Reshaping a nanobody against a DUF1843 domain-containing protein

The nanobody covers a largely helical surface of its target, a DUF1843 domain-containing protein from Hyphomicrobiales. Methionines, leucines and alanines make much of this surface hydrophobic, with acidic residues and arginines set among them. All structures and binding outcomes here are predictions, with no experimental measurements behind them.

Target sequence: MKKSQPVHPIVGTVSHATQTELQRLAMMMMQLDMAVAMAREKGLLEAQGTLELALAEARRARDRLLQ

Starting nanobody: QVQLVESGGGSVQAGGSLRLSCAASGNLNSDTMVGWFRQAPGKEREGVAALDLSVDMTYYADSVKGRFTVSLDNAKNTVYLQMNSLKPEDTALYYCAAMYWYSDYSSGAERTKSYWGQGTQVTVSA

Modelled complex:
């Protein structure tokens, strides 16, 4: 059942090993977001686009872990 | 357009505590990850902590695990970073960023749009 509290839980209990992988993917997504911001600031349009695709793929990988 | 406003920075002695706030002008929803980052002078910006609203999970860099806690007050659209047991090496400019996931129907690609605050200074003296 969904709660209306500050956070909206979608997924049931995940294993410790899966939680560790989720931690690593979250940190990777943060690193990619920083790289996108840097590429944008420097006007590196091709690099920015490639990094945005990598970020999207990282998020899909996270989603697959949560099936 | 989302605006993020950080507050709560300041000076504190080692061992002290501070709570940073990141108030968002836009709705924080299940397609949002909010992250805290920091940058010390002459160093690369690094991720510190994150709250992934889509799965109700928090993540921490090893250097802050056990000392920092991220939380959300959804009614105020505000994310907090509680920093305990502060050390001089925690001295940095702290930023929040909100990553929104969306589908770009014109290109068929899934995309992320990220908004960054201006940062708030944290200084920890020995």
């Amino acid at each position: 059942m969904k709660k209306s509290q500050p956070v909206h839980p979608i997924v049931g209990t995940v294993s410790h090993a899966t939680q560790t992988e989720l931690q690593r993917l979250a940190m990777m997504m943060m690193q990619l977001d920083m790289a996108v911001a840097m590429a944008r600031e420097k006007g590196l349009l091709e690099a920015q686009g490639t990094l945005e695709l990598a970020l999207a793929e990282a998020r899909r990988a996270r989603d697959r872990l949560l099936q | 357009q989302v605006q993020l406003v950080e507050s709560g920075g300041g000076s504190v002695q080692a061992g002290g505590s501070l709570r940073l706030s990141c108030a968002a002008s836009g709705n924080l929803n299940s397609d949002t990850m909010v992250g805290w980052f920091r940058q010390a002078p002459g160093k690369e910006r690094e991720g510190v902590a994150a709250l992934d609203l889509s799965v109700d999970m928090t993540y921490y860099a090893d250097s802050v695990k056990g000392r920092f806690t991220v939380s959300l007050d959804n009614a105020k659209n505000t994310v907090y970073l509680q920093m305990n047991s502060l050390k001089p090496e925690d001295t940095a400019l702290y930023y929040c960023a909100a990553m929104y996931w969306y589908s770009d129907y014109s290109s068929g690609a899934e995309r992320t749009k990220s908004y960054w605050g201006q940062g708030t200074q944290v200084t920890v003296s020995a």

Residues are numbered sequentially along each chain, not by an antibody scheme. Initially, the binder's framework residues Phe37, Arg45 and Trp116 gather around target Met34. In the second binding loop, CDR2, Tyr59 lies against target Leu22, Gln23 and Ala26, and Asp52 forms a salt bridge with target Arg62. CDR3 reaches target Asp33, Leu55, Ala56 and Arg59. Every mutation is in the binder, and each mutant is built on and compared with the best design so far.

The first mutant changes methionine 99 to isoleucine in CDR3, and the predicted consequence for complex formation is a large gain. Met99 rests against target Asp33, whereas Ile99 also reaches target Leu55. The binder shifts, so that its Trp101 and Thr112 hydrogen-bond to the target backbone at Leu55 and Glu52, respectively. A stiffer, branched side chain may seat the loop better against the helices. Ile99 is carried forward.

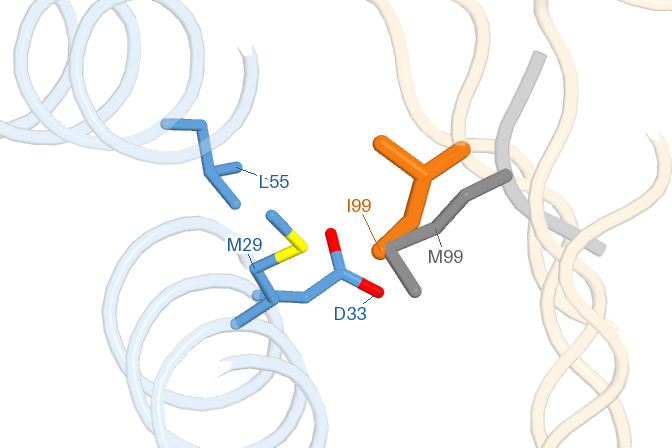
Methionine 99 to isoleucine, with the old side chain gray, the new one orange, and target Met29, Asp33 and Leu55 blue. The close-ups each come from a single predicted structure, whose polar contacts are dashed; a bond that most other predictions lack is treated as absent in the text.

For aspartate 52 to glutamate with valine 55 to isoleucine, both in CDR2, predicted affinity is compromised. Glu52 keeps the salt bridge to target Arg62, and Ile55 meets target His8 and Leu66, where valine only grazes Leu66. However, binder Ser54 loses its hydrogen bond to that arginine. The larger side chains may disturb the local fit, and neither is kept.

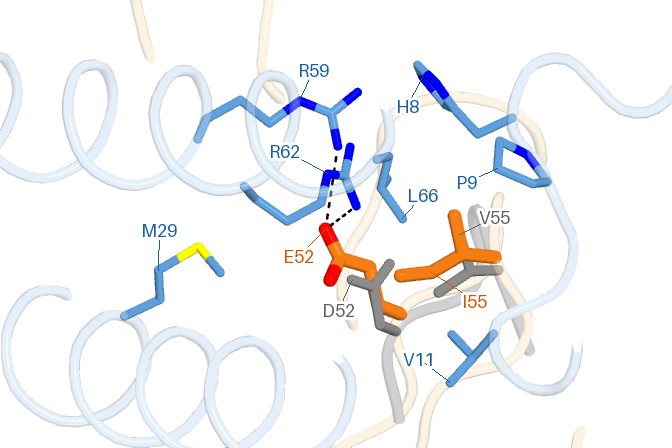
Aspartate 52 to glutamate and valine 55 to isoleucine, with target His8, Arg62 and Leu66.

Alanine 50 to isoleucine in CDR2 is evaluated with glutamate 110 to aspartate in CDR3, and the computed call on binding is strongly unfavorable. Ala50 sits against target Met30, while Glu110 skims the helix around target Arg59 and Arg60. The mutant cannot be placed reliably on the target, so crowding at Met30 is only a possible cause.

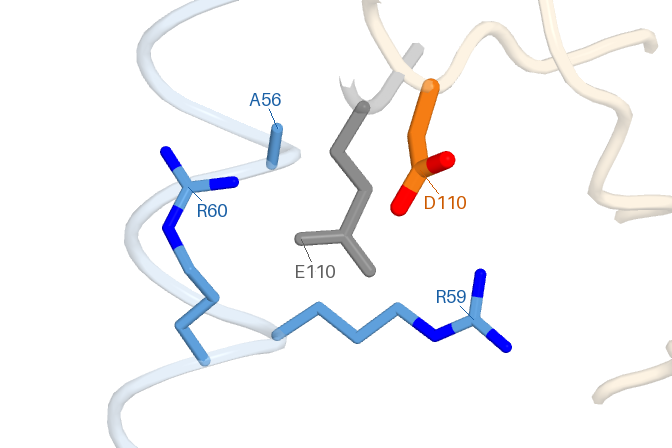
Glutamate 110 to aspartate, with target Ala56, Arg59 and Arg60.

Changing glutamate 110 to arginine and serine 114 to isoleucine, both in CDR3, brings a large predicted loss in complex formation. No dependable bound structure emerges. Isoleucine lacks the hydroxyl with which Ser114 bonds to target Asp33, and Arg110 could be repelled by target Arg59 and Arg60, so either mutation might be responsible.

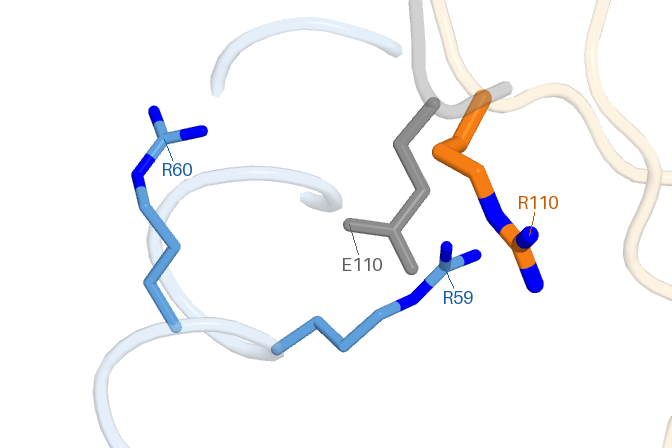
Glutamate 110 to arginine, with target Arg59 and Arg60.

With aspartate 31 to phenylalanine and methionine 33 to phenylalanine in CDR1, modelled affinity is severely compromised. Beforehand, binder Asp31 pairs with target Arg59 and binder Met33 lies against target Met29. Phenylalanine cannot supply the charge of one or the flexibility of the other, but the mutant's placement is too uncertain to show which matters.

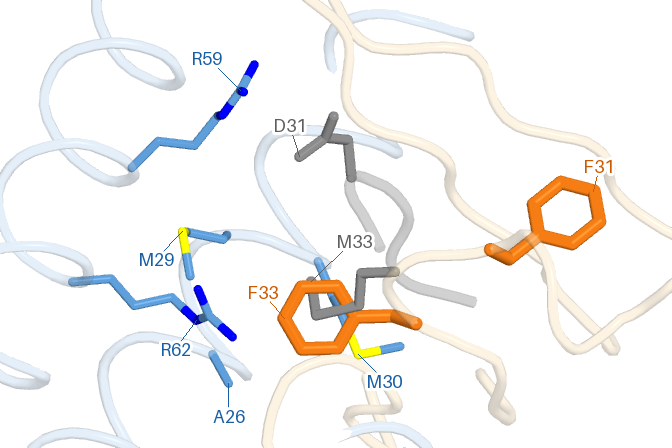
Aspartate 31 and methionine 33 each to phenylalanine, with target Ala26, Met29 and Arg59.

For serine 54 to threonine in CDR2 with tryptophan 101 to methionine in CDR3, the predicted effect on binding is strongly unfavorable. Ser54 hydrogen-bonds to target Arg62, and Trp101 spreads across target Met29, Leu55 and Arg59. A thin, flexible chain may be a poor substitute for that broad ring, although the new contacts cannot be established.

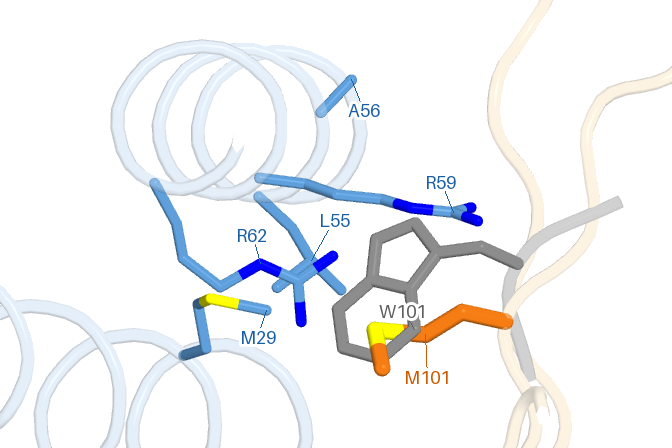
Tryptophan 101 to methionine, with target Met29, Leu55 and Arg59.

Serine 54 to aspartate comes with serine 114 to tyrosine, and the computed consequence is a large loss of binding. The serines bond to target Arg62 and Asp33, respectively. An aspartate might suit the arginine, while tyrosine needs far more room than serine, but without a trustworthy complex the cause remains open.

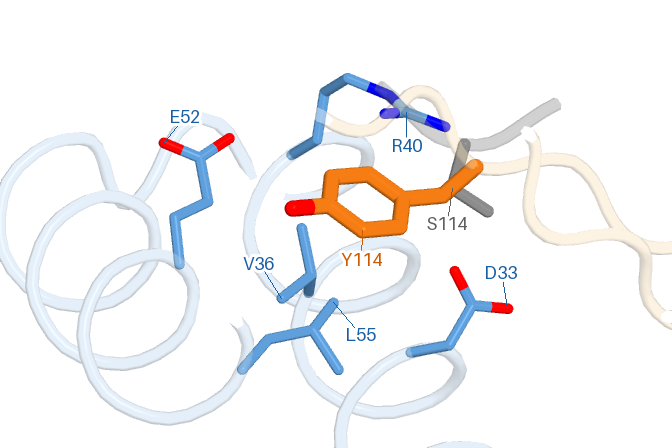
Serine 114 to tyrosine, with target Asp33, Val36 and Arg40.

Expected affinity for glycine 35 to lysine in CDR1, together with tryptophan 101 to leucine, is severely compromised. A long, charged chain replaces a glycine that just brushes target Met30, and leucine lacks the ring that covers target Met29, Leu55 and Arg59. Either could unseat the binder, whose bound position is now unclear.

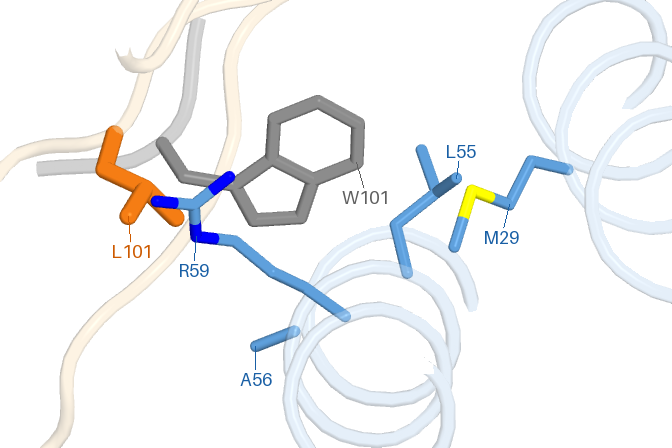
Tryptophan 101 to leucine, laid onto the earlier design's pose, with target Met29, Leu55 and Arg59.

Glycine 35 to lysine is next evaluated with serine 114 to aspartate, and the predicted call is strongly unfavorable. Lys35 forms a salt bridge with target Asp33. Asp114 forms one with target Arg40, but also puts negative charge beside target Asp33 in place of a hydrogen bond. The binder's Met33 and Trp101 leave target Met29, and its Ala50 leaves target Met30. Repulsion and lost packing apparently outweigh the new charge pairs.

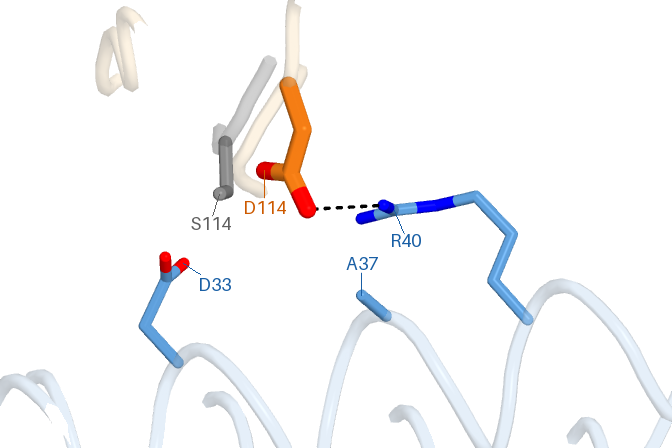
Serine 114 to aspartate, with target Asp33, Ala37 and Arg40.

Aspartate 31 to tryptophan, with threonine 112 to tyrosine in CDR3, gives a large loss in modelled complex formation. The salt bridge from position 31 to target Arg59 dwindles to a glancing contact. Tyr112 lies against target Glu52 and Leu55 without threonine's hydrogen bond. The binder moves, perhaps to accommodate the rings, and its Tyr60 and Trp101 lose their hydrogen bonds to target Gln23 and Leu55.

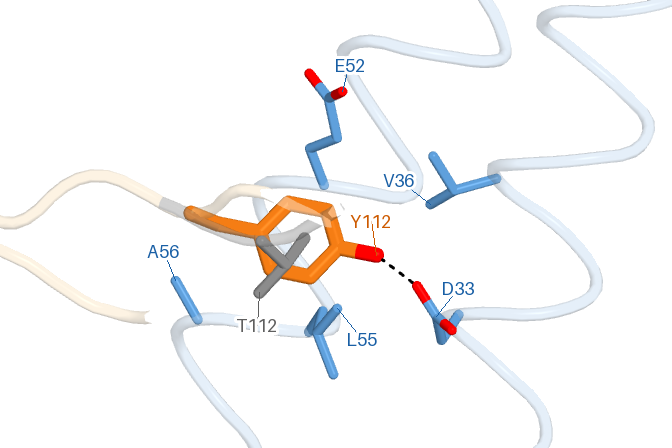
Threonine 112 to tyrosine, with target Glu52, Leu55 and Ala56.

For serine 54 to glycine with tryptophan 101 to phenylalanine, predicted affinity is improved. Gly54 gives up the hydrogen bond to target Arg62. Phe101 stays against target Leu55 and Arg59 but loses the bond to the target backbone and the Met29 contact, while binder Glu110 settles against target Arg60. These contacts do not readily explain the gain, though a smaller ring or a more flexible CDR2 may fit with less strain. Both mutations join Ile99 in the best design so far.

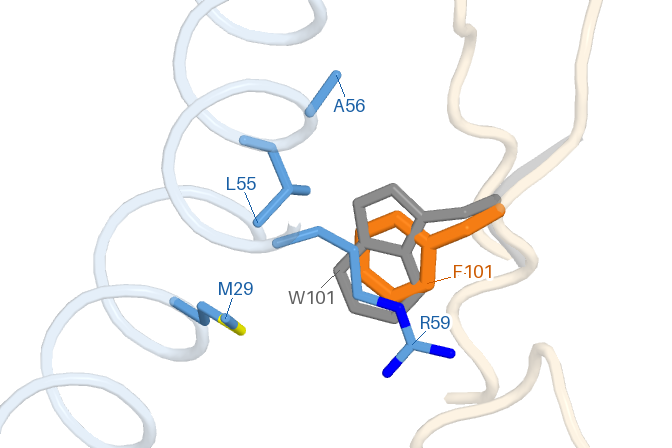
Tryptophan 101 to phenylalanine, with target Met29, Leu55, Ala56 and Arg59.

When arginine 111 to leucine and serine 114 to lysine are evaluated in CDR3, the computed call is strongly unfavorable. Arg111 has no consistent target partner at this stage, whereas Ser114 bonds to target Asp33. Lysine could in principle pair with that acid, yet no convincing complex results. Its length may be the obstacle.

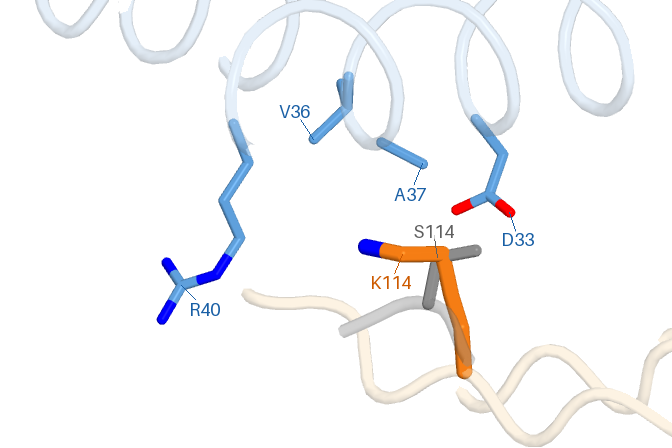
Serine 114 to lysine, with target Asp33, Val36 and Arg40.

Threonine 112 to alanine and lysine 113 to arginine, neighbors in CDR3, yield a predicted gain in complex formation. Ala112 makes lighter contact than threonine with target Leu55 and Ala56. Arg113 remains near the like charge of target Arg40 but adds a salt bridge to target Glu52, which also gains a hydrogen bond from the backbone of binder Ser114. Better engagement of this acid plausibly helps, although neither mutation is tested alone. Both are carried forward.

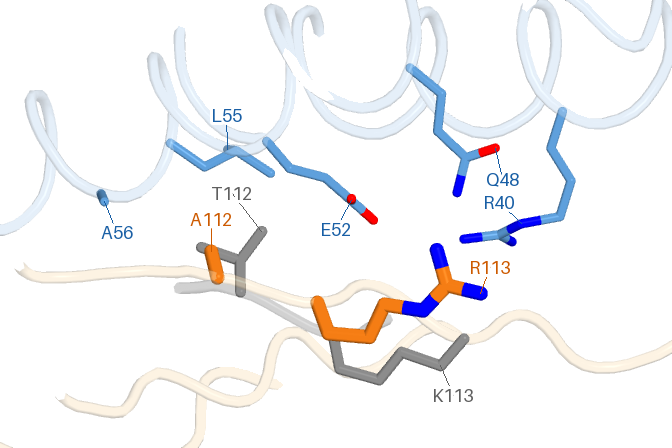
Threonine 112 to alanine and lysine 113 to arginine, with target Arg40, Glu52 and Leu55.

With aspartate 31 to glutamate and aspartate 52 to serine, modelled affinity is severely compromised. Glu31 preserves the salt bridge to target Arg59, but Ser52 loses the one to target Arg62. The binder shifts, and its Met57 and Tyr59 come away from target Val11 and Leu22, respectively. The missing charge at position 52 is the likelier cause.

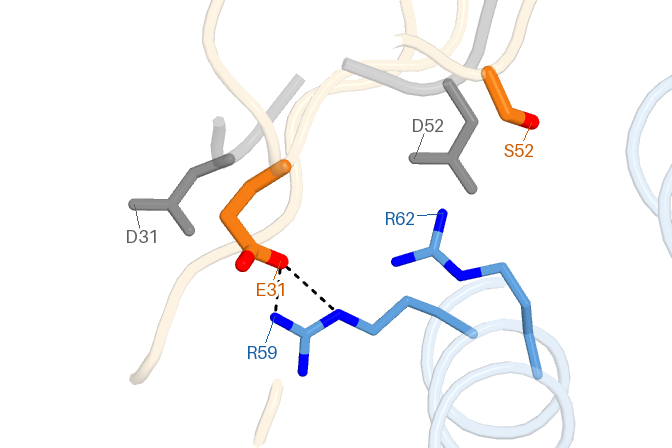
Aspartate 31 to glutamate and aspartate 52 to serine, with target Arg59 and Arg62.

Serine 114 to arginine is evaluated alone, and its predicted effect on binding is strongly unfavorable. Arg114 makes a salt bridge to target Asp33 and reaches Val36 and Ala37, but approaches the positive charge of target Arg40. Serine's backbone hydrogen bonds to target Arg40 and Glu52 disappear, and binder Ile99 parts from target Leu55. Together with the earlier replacements, this suggests that the site needs a small, neutral, polar residue.

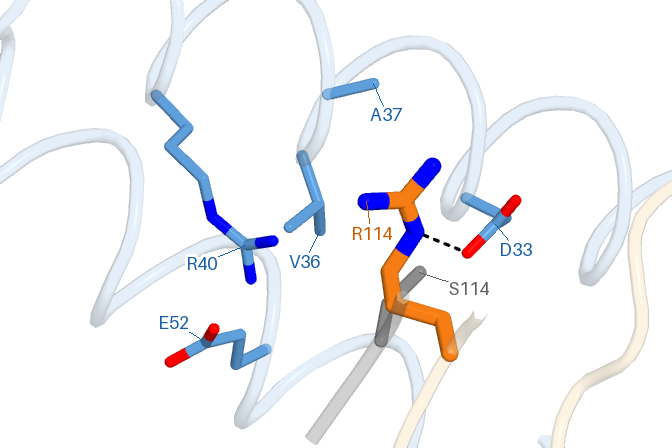
Serine 114 to arginine, with target Asp33, Arg40 and Glu52.

Aspartate 31 to glutamine makes essentially no difference to predicted complex formation. A hydrogen bond replaces the salt bridge to target Arg59, which suggests that a neutral polar partner is enough here. The best design so far retains Asp31.

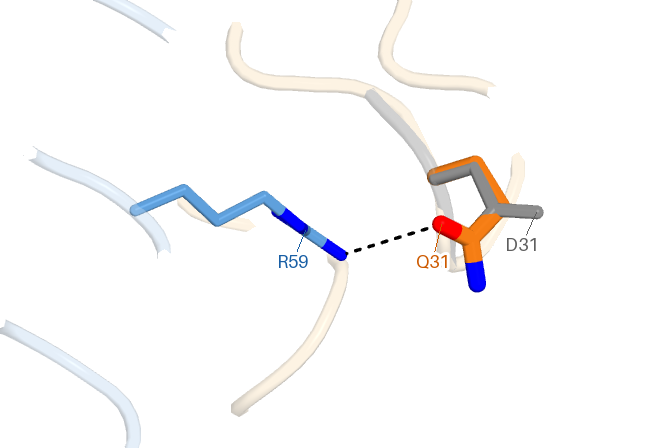
Aspartate 31 to glutamine, with target Arg59.

Expected affinity for alanine 50 to tryptophan with phenylalanine 101 to tryptophan is compromised. Trp50 still meets target Met30, and Trp101 regains target Met29 and the hydrogen bond to the Leu55 backbone. However, binder Asp52 and Val55 lose close packing against target Arg62, and binder Tyr59 leaves target Leu22. Bulk at position 50 may displace the rest of CDR2.

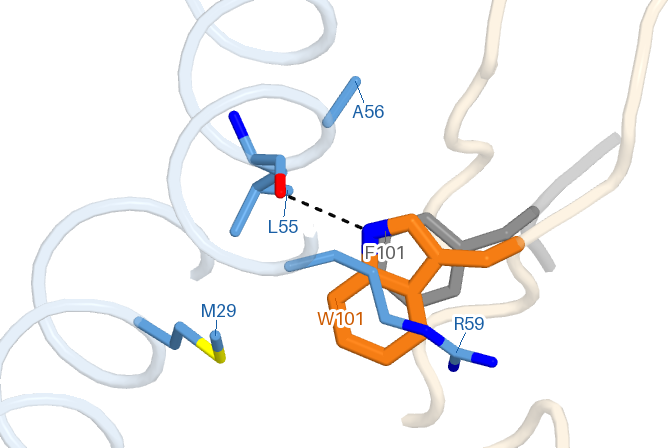
Phenylalanine 101 to tryptophan, with target Met29, Leu55 and Arg59.

Aspartate 31 to glutamate is evaluated with glycine 35 to glutamine, and the computed call is neutral. Glu31 keeps the salt bridge to target Arg59, and Gln35 fills space against target Met30 and Asp33. Binder Tyr59 trades target Leu22 and Gln23 for Met27, so gains and losses may cancel. Neither mutation is kept, but the tolerance of Glu31 further implicates Ser52 in the earlier loss.

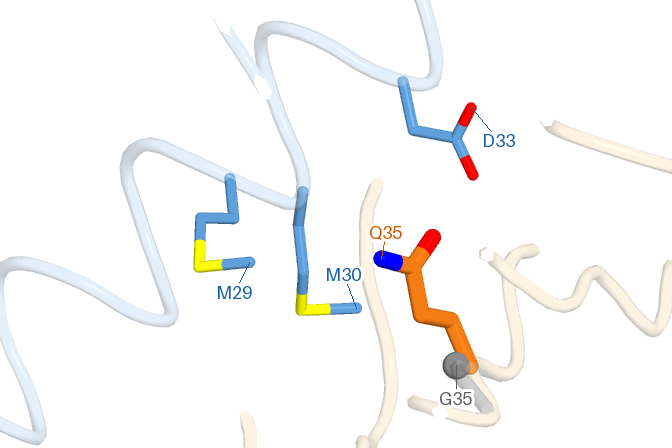
Glycine 35 to glutamine, with target Met29, Met30 and Asp33.

For serine 30 to arginine with glycine 35 to lysine, both in CDR1, the predicted consequence is a loss of binding. Arg30 only skims target Val7 and Arg59, without serine's backbone hydrogen bond to the latter. Lys35 again pairs with target Asp33, and binder Ala50 again loses target Met30, so this salt bridge may come at the expense of packing.

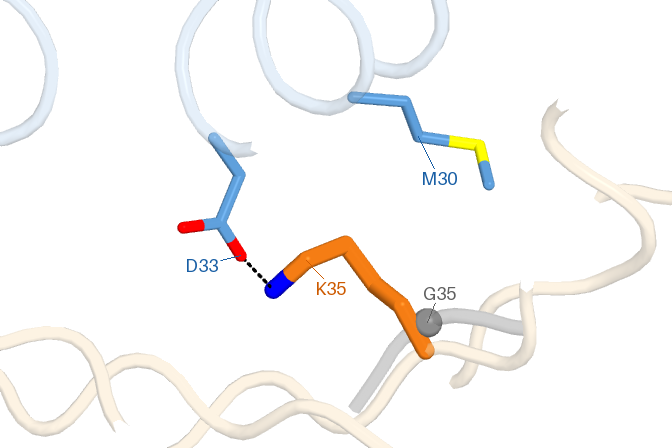
Glycine 35 to lysine, with target Met30 and Asp33.

The best design overall combines serine 54 to glycine, methionine 99 to isoleucine, tryptophan 101 to phenylalanine, threonine 112 to alanine and lysine 113 to arginine. It is predicted to bind far better than the starting nanobody, and its interface is modelled with confidence.

Final nanobody: QVQLVESGGGSVQAGGSLRLSCAASGNLNSDTMVGWFRQAPGKEREGVAALDLGVDMTYYADSVKGRFTVSLDNAKNTVYLQMNSLKPEDTALYYCAAIYFYSDYSSGAERARSYWGQGTQVTVSA

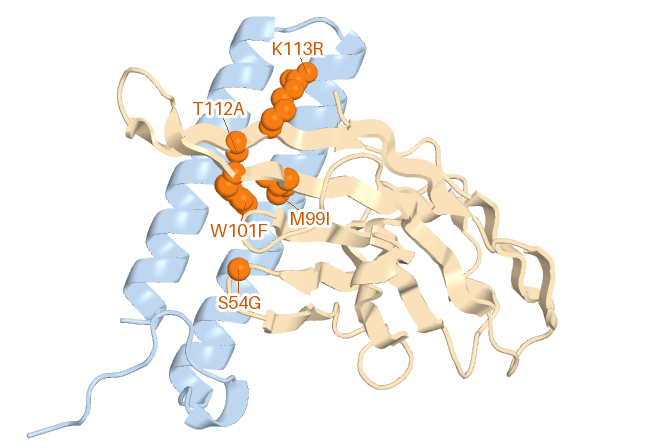
The final complex, with the target pale blue, the binder pale orange, and side chains that differ from the start as orange spheres.

Against this target, the predictions favor a hydrophobic center with well-fitted polar contacts around it. Binder Met33, Phe37, Ala50 and Trp116 cover the target's Met29, Met30 and Met34, while binder Met57 and Tyr59 cover target Leu22. Beside target Leu55, the binder does best with a branched isoleucine at 99, the only gain traced to a single mutation, and an aromatic ring at 101, preferably phenylalanine accompanied by Gly54. Around these, the predictions favor binder Asp52 facing target Arg62, Ser114 facing target Asp33, and Ala112 with Arg113 near target Glu52. Binder position 31 accepts an acid or an amide opposite target Arg59.

The clearest thing to avoid is a larger or charged replacement for binder Ser114. Paired mutations also argue, less directly, against bulk at 50 or 112, aromatic rings at 31, lysine at 35, removing the acid at 52 and removing the ring at 101. On this surface, a new salt bridge is expected to help only when the surrounding fit largely survives.